Mutating a minibinder against PxpB

The target is the 5-oxoprolinase subunit PxpB from Balneolaceae, or possibly one domain of it.

Target sequence: MESGSLQLNGISWTVFRMGETTWLLQPNTDKGMLDIIHQTAFLLEESDIQDLRDVIPAYESLTIIFNDSDIDLKKTLSGIDQINTAPKLLPEFHEINVCYELGLDWKEIEINTRLTKEEVILIHSSIEYTIAMMGFLPGFIFLEGLDDRIAVSRKENPRIKIPSGSVGIGGNQTGIYSLESPGGWQIIGRTADSFFDVEKKPPTKLKAGDKIRFNPISKEEFDKMVAKNG

Starting binder sequence: MRRRIKITKEEFLKKLIDVAKENNIDFSLVEYKNGRYVISIQGISDIAIFKKLMDIVDSFDKVLRYGIFKNPDGFFLVIEILF

Backbone model:
Amino acid sequence: MESGSLQLNGISWTVFRMGETTWLLQPNTDKGMLDIIHQTAFLLEESDIQDLRDVIPAYESLTIIFNDSDIDLKKTLSGIDQINTAPKLLPEFHEINVCYELGLDWKEIEINTRLTKEEVILIHSSIEYTIAMMGFLPGFIFLEGLDDRIAVSRKENPRIKIPSGSVGIGGNQTGIYSLESPGGWQIIGRTADSFFDVEKKPPTKLKAGDKIRFNPISKEEFDKMVAKNG
Amino acid sequence: MRRRIKITKEEFLKKLIDVAKENNIDFSLVEYKNGRYVISIQGISDIAIFKKLMDIVDSFDKVLRYGIFKNPDGFFLVIEILF
Repeated sequence: MESGSLQLNGISWTVFRMGETTWLLQPNTDKGMLDIIHQTAFLLEESDIQDLRDVIPAYESLTIIFNDSDIDLKKTLSGIDQINTAPKLLPEFHEINVCYELGLDWKEIEINTRLTKEEVILIHSSIEYTIAMMGFLPGFIFLEGLDDRIAVSRKENPRIKIPSGSVGIGGNQTGIYSLESPGGWQIIGRTADSFFDVEKKPPTKLKAGDKIRFNPISKEEFDKMVAKNG
Repeated sequence: MRRRIKITKEEFLKKLIDVAKENNIDFSLVEYKNGRYVISIQGISDIAIFKKLMDIVDSFDKVLRYGIFKNPDGFFLVIEILF
């Protein structure tokens, strides 16, 4: 079935088959979309669903991947919605140290927001963000909750090389570049904290639905953290 | 095992890059550890273009896993590969 609908976790979802084993679900709700996506992902992961490989939340979707192509999605997911004692996702809280002095784009940000660097830092660091999505990899951590006053468009000319740990703003989103990579977000700072180690199990403590608050630190404090981490 | 025809690393990357360029879609390739790479393709506005990308993904036997995301600005595809 390339498209259809199903009931899951108390609401209707529009369903797309995106590959032989892959389904993308979009919630039919305007209110609390991200929370419903996160709670539903957790419900699916805590259920004994046959052949379930991955459950991947995003800002506006929930992707489900199976090991087998012969899955009847409605039948497989039937009954999950009726678990009245289903466990609830309990978000964990993470404080992330950010050296805003290492931001690369403060002039452009001040011009476009009409706020000073200090005002932007105060707004950005005073909000508790939700991890909206992160790849099953350490690449980029996408956060929900950016104040509209500090939203800025992506750079017209993306950087070829953004340092790992860079914190940025892109449109109405903020987030963290876990790896050195090219990118078009406006860079406002950098963290020395480590979020991913492929040699660990699990490779990261962060998950979609968790909360993040940024803690401003000085360049001196940043340098100490870099030296201590190695 | 649904990969019937194996294409080379170079063919795979060229196919993805060509689709991204033809449709003005952002493409990145980043090595993160142990010869493992992440490809990120974002700003995919049309599901038909997305399905074309998935046909290419399905044709390469070194894809370890992938993620599909719908965001306000379109679809986002993340691919982990071993080279």

All structures and binding effects described here are computed predictions, not measurements.

The first design applies V30F/K33N/N71Q to the binder. V30 packs against target L179 and S181, K33 grazes target V198 and E199, and N71 rests on target Y59 and M133. Predicted binding strength seems level with the starting binder, which remains the running best. F30 shifts to target S181 and P182, N33 still brushes E199, and Q71 keeps only M133. These peripheral contacts appear able to rearrange at little net cost.

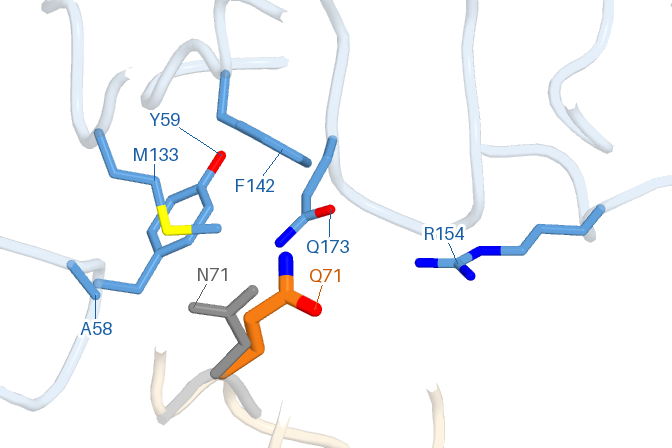
N71Q near target Y59, M133 and F142, with the old side chain gray, the new one orange and target residues blue. Only one of the repeated predictions is pictured each time, with dashes for its possible hydrogen bonds; the text goes by what most predictions agree on, which may be fewer bonds.

In D26T/R36H, both original residues make only glancing contacts, D26 with target R154 and R36 with target V198. With these mutations, binding is predicted to stay flat, so neither is kept. T26 and H36 have no stable partner on the target, suggesting that the old contacts contribute little.

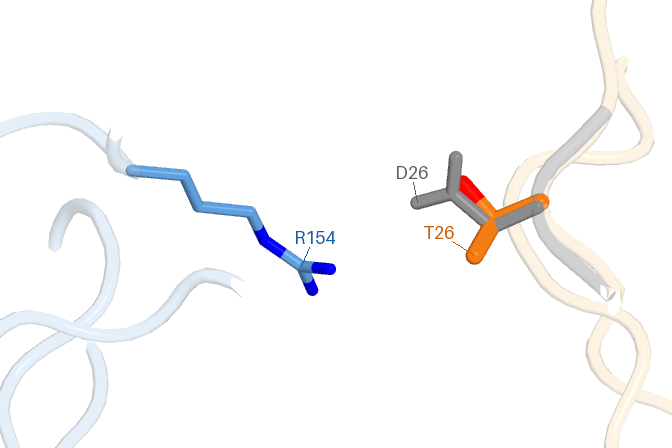
D26T shown with target R154.

K33W/Y66M/K70H changes K33 along with two residues of the binder's third strand. Y66 hydrogen-bonds to target T22 and packs on T22 and I65. K70 forms a salt bridge with target E60 and backbone hydrogen bonds with E60 and S61. The computed call is much weaker binding, and the design is dropped. W33 rests on target V198, while M66, with no hydroxyl to offer T22, only skims the surface. H70 turns to target L24 and Q26, keeping the S61 bond but losing E60. Either loss on the strand could explain the drop.

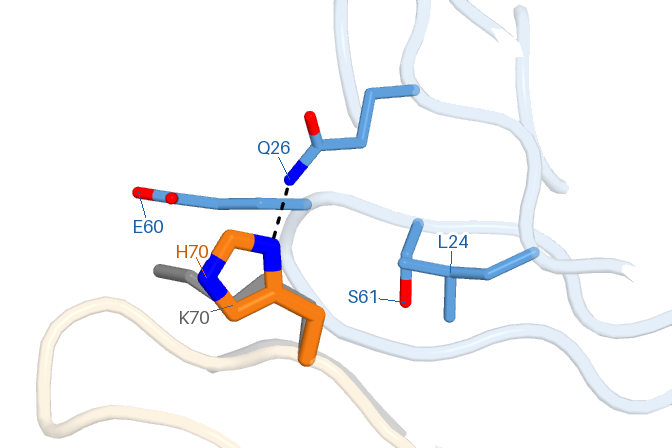
K70H among target L24, Q26, E60 and S61.

Next comes V30W/I47R/F76L. V30 lies on target L179 and S181, I47 in the second helix on target F16 and M18, and F76 on target M133 and F142. Predicted binding is stronger, and this becomes the running best. W30 covers target S181 and P182, R47 retains F16, and L76 makes only light contact. Binder F69 also gains target F136, although binder Y32 and Y66 each lose a packing partner. A broad indole against proline is a plausible benefit, but F30 reached the same residues in a design that stayed level, and no mutation is isolated.

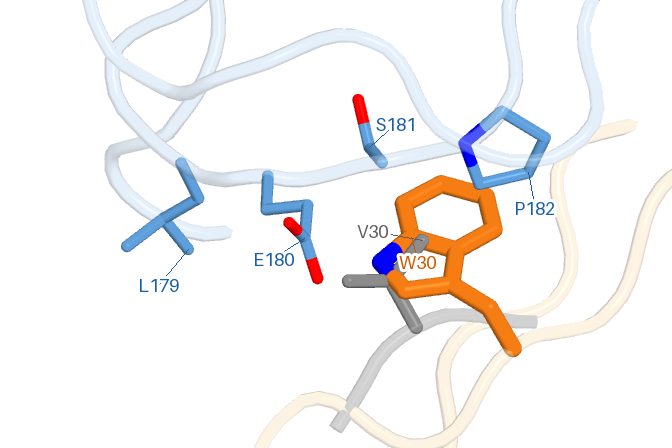
V30W beside target L179, E180, S181 and P182.

I68H/K70N alters the third strand. I68 packs on target M18 and T22 and has a backbone hydrogen bond to T63, while K70 holds target E60 and S61. If these mutations are applied, binding is expected to fall sharply, so they are discarded. H68 hydrogen-bonds to target T63 but leaves M18 and T22, and N70 keeps only faint contacts. The design probably suffers from giving up nonpolar packing, a charge pair and backbone bonds together.

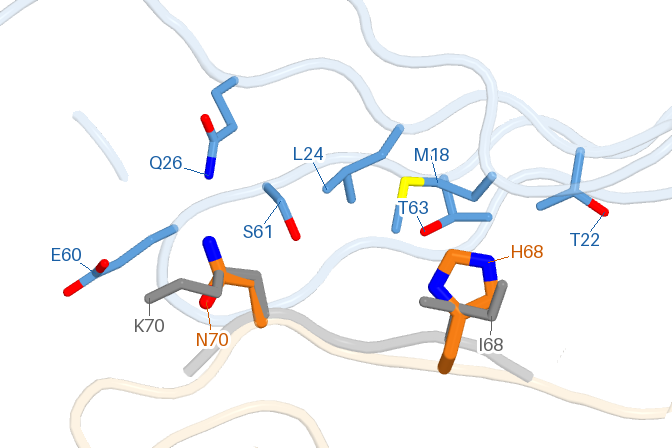
I68H and K70N with target M18, T22, E60, S61 and T63.

In R65H/F69Y, R65 starts out against target F136, and F69 sits among target I56, A58, M133 and F136. The predicted call is improved binding, and both mutations join the running best. H65 stays on F136. Y69 packs on target I56, A58, M133 and G135 and hydrogen-bonds to the backbone of M134 and F136, while binder L64 gains a backbone bond to target R53. Tyrosine likely suits this site because its ring fills a nonpolar hollow and its hydroxyl can reach exposed backbone, though H65 may share the credit.

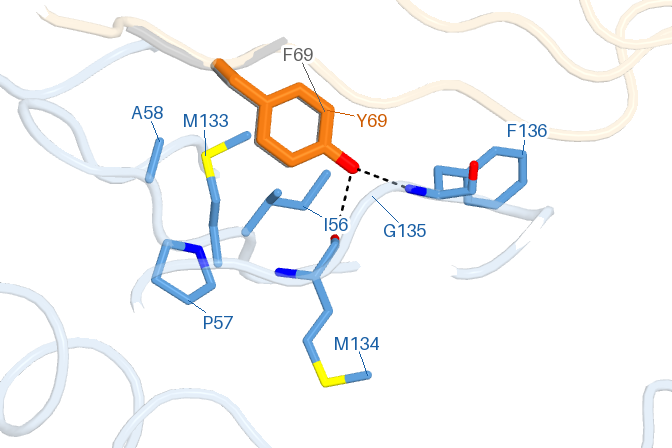
F69Y among target I56, A58, M133, M134, G135 and F136.

K33R/K70Q/E80Q changes three charged residues. K33 now forms a salt bridge with target E199, K70 forms one with target E60, and E80 packs on target F136 and L137. Modelled binding is weaker than for the running best, which stands. R33 preserves its salt bridge. Q70 keeps the backbone bonds and adds a hydrogen bond to target Q26, but it has no charge to pair with E60. That is a likely cost, as is Q80 drawing back to a light touch on target F136.

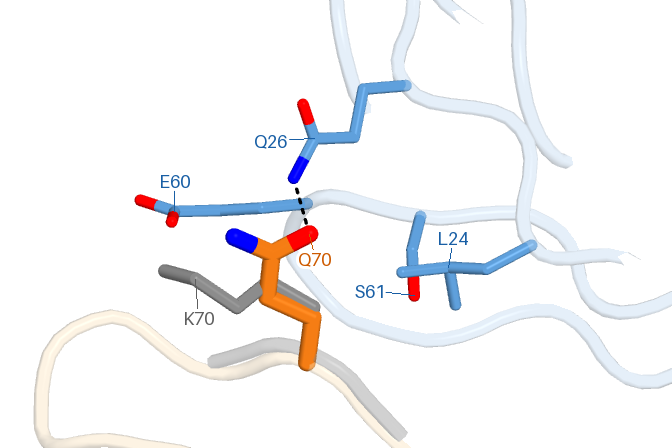
K70Q with target L24, Q26, E60 and S61.

In I17K/R47P/E80D, I17 has no lasting target contact, R47 lies on target F16, and E80 on target F136 and L137. Binding is predicted to hold steady, and the mutations are not adopted. K17 remains off the interface, P47 trades F16 for the target's M1, and D80 keeps both partners. A shorter acid seems adequate at position 80, and the F16 contact looks replaceable.

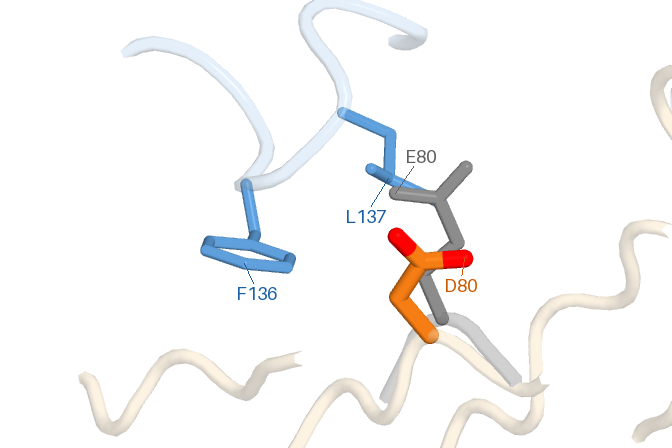
E80D next to target F136 and L137.

The next design is V38I/D58E/N71Y. V38 grazes target L137, and N71 packs on target Y59 and M133. D58 lies against target E20 and hydrogen-bonds to its backbone, despite their like charges. The computed call is unchanged binding, so the running best stays. I38 finds no steady contact, E58 keeps the E20 bond and adds target G19, and Y71 touches only Y59. Either acid can apparently supply the hydrogen bond at position 58.

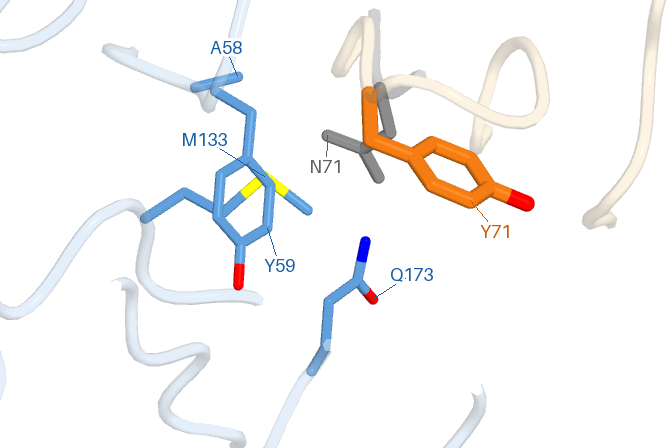
N71Y near target A58, Y59, M133 and Q173.

M1S/R2K changes the binder's N-terminus. Neither residue contacts the target consistently in the running best, although R2 paired with target E20 in the starting binder. Predicted binding strength seems level, and the pair is left behind. S1 and K2 also lack steady contacts, which probably explains the indifference.

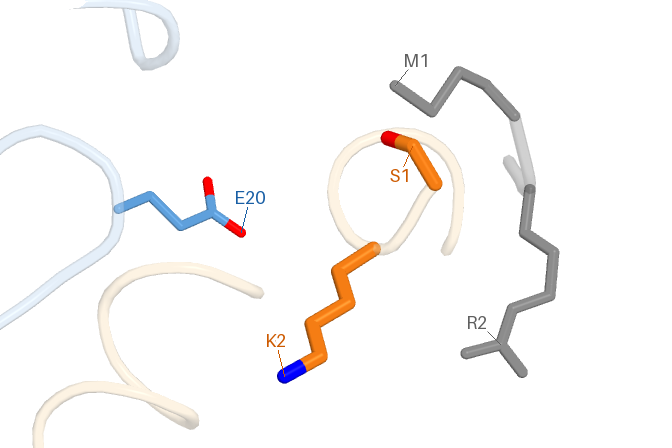
M1S and R2K with target E20, the old binder overlaid on the new pose.

In R4K/V38A, R4 has no regular target partner and V38 just reaches target L137. With these mutations, binding is expected to stay flat, and neither is retained. K4 makes no steady contact and A38 still brushes L137, so trimming an already marginal contact appears to cost little.

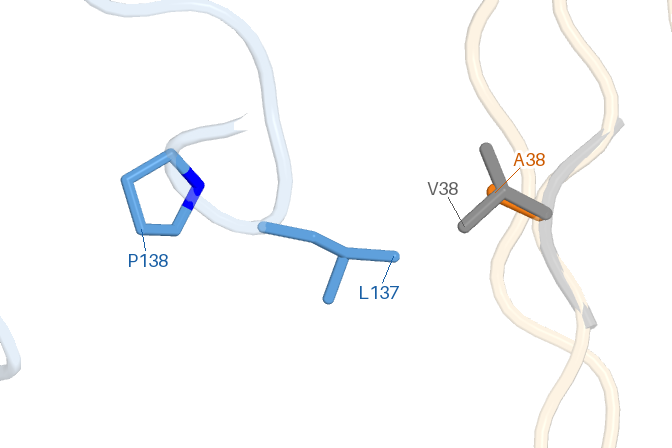
V38A beside target L137 and P138.

D58N/K70R replaces the acid bonded to the backbone of target E20 and the lysine paired with target E60. The predicted call is greatly weakened binding, and the design is set aside. N58 loses the E20 bond and merely grazes target G19. R70 keeps its backbone bonds but forms no salt bridge, even though it is positive. Both mutations look conservative, yet each removes a specific polar interaction, and either could be responsible.

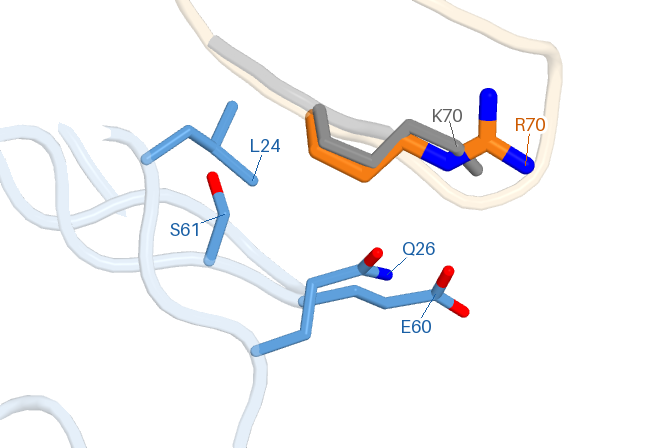
K70R among target L24, Q26, E60 and S61.

M1L/N71Q changes the binder's M1, which has no steady target contact, and N71, which rests on target Y59 and M133. Modelled binding matches the running best, which is kept. L1 stays off the interface and Q71 holds both partners, so this loop position seems to accept either amide.

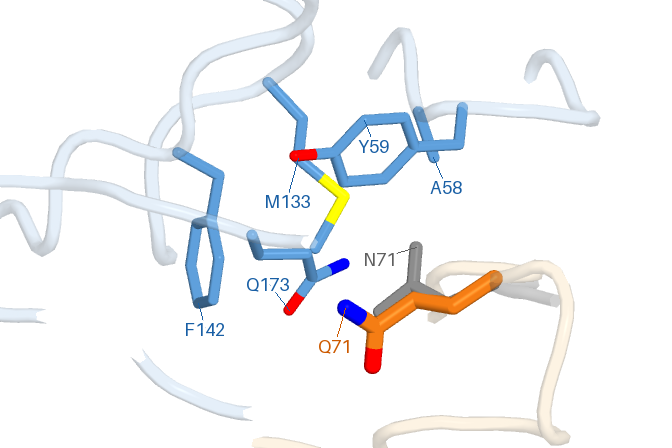
N71Q with target A58, Y59, M133, F142 and Q173.

In D58K/G67I, D58 starts bonded to target E20, and G67, in the third strand, lightly touches target I56 and F136. If both are applied, binding is predicted to drop steeply, so they are rejected. K58 bonds to the backbone of target M18 instead, forming no salt bridge with E20. I67 packs on target I56 and F136, but binder Y66 loses target T22 and binder L64 loses target R53. A branched side chain replacing glycine may push the strand out of place, although the lost E20 bond could also matter.

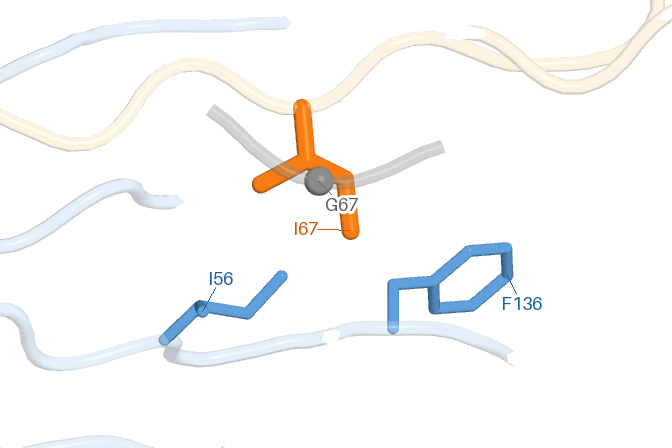
G67I against target I56 and F136.

K33R/V38M/Y69L changes the lysine paired with target E199, the valine near target L137, and the tyrosine bonded to the backbone of target M134 and F136. The computed call is far weaker binding, leaving the running best in place. R33 loses contact here, and M38 only skims target F136 and L137. L69 keeps target A58 and M133 but gives up I56, G135 and both hydrogen bonds. An underfilled hollow is the likeliest cause, with the lost salt bridge possibly adding to it.

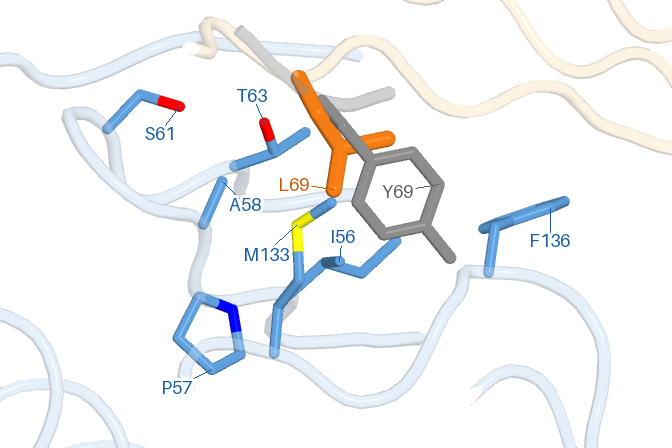
Y69L among target I56, A58, M133 and F136.

In V38I/F50V, V38 grazes target L137, and F50, in the second helix, packs on target M18. Predicted binding strength is higher, making this the running best. I38 now packs on target L137 and P138, V50 keeps M18, and binder Y66 gains a hydrogen bond to target T21, while binder F75 loses M18. Since I38 made no steady contact in an earlier design, the smaller V50 may let the binder settle differently, but the two effects cannot be separated.

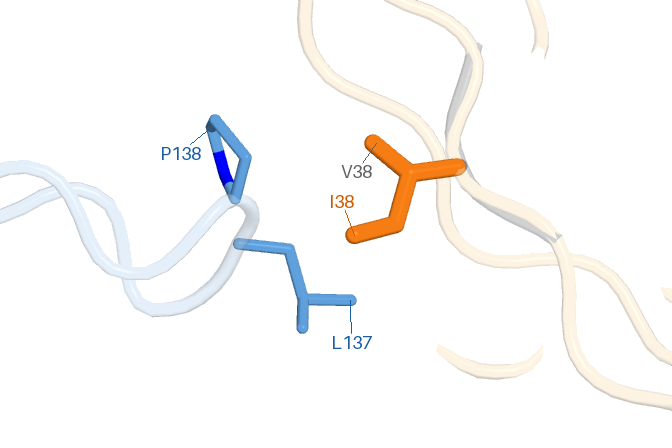
V38I beside target L137 and P138.

This design is the overall best, carrying V30W/V38I/I47R/F50V/R65H/F69Y/F76L. It is predicted to bind far better than the starting binder, and its modelled interface is confident.

Final binder sequence: MRRRIKITKEEFLKKLIDVAKENNIDFSLWEYKNGRYIISIQGISDRAIVKKLMDIVDSFDKVLHYGIYKNPDGFLLVIEILF

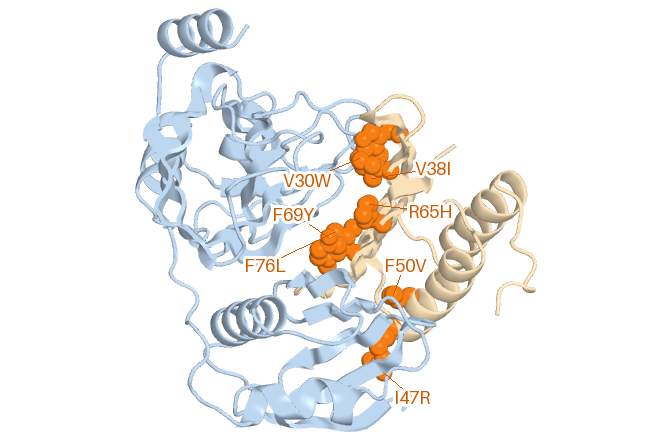
The final complex, with the target pale blue, the binder pale orange and side chains that differ from the start as orange spheres.

The predictions favor an interface built on the binder's third strand. They favor tyrosine at 66 for bonding to target T21 and T22, glycine at 67, and a nonpolar isoleucine at 68 against target M18. Position 69 suits an aromatic ring among target I56, A58, M133 and G135. Tyrosine is in the best design, although its backbone hydrogen bonds are not evident in the final model. Position 70 suits lysine, the only residue tried there that forms the salt bridge with target E60.

Around that strand, the predictions favor an acid at binder position 58 for the backbone of target E20, and nonpolar packing from W30 on target P182, I38 on target L137 and P138, and V50 on target M18. Binder positions 1, 2, 26, 36 and 71 tolerate the changes tried. Because mutations came in groups, the individual assignments are inferences, but the models argue against replacing binder Y66, I68 or K70, adding bulk at 67, shrinking 69 to leucine, or removing the acid at 58.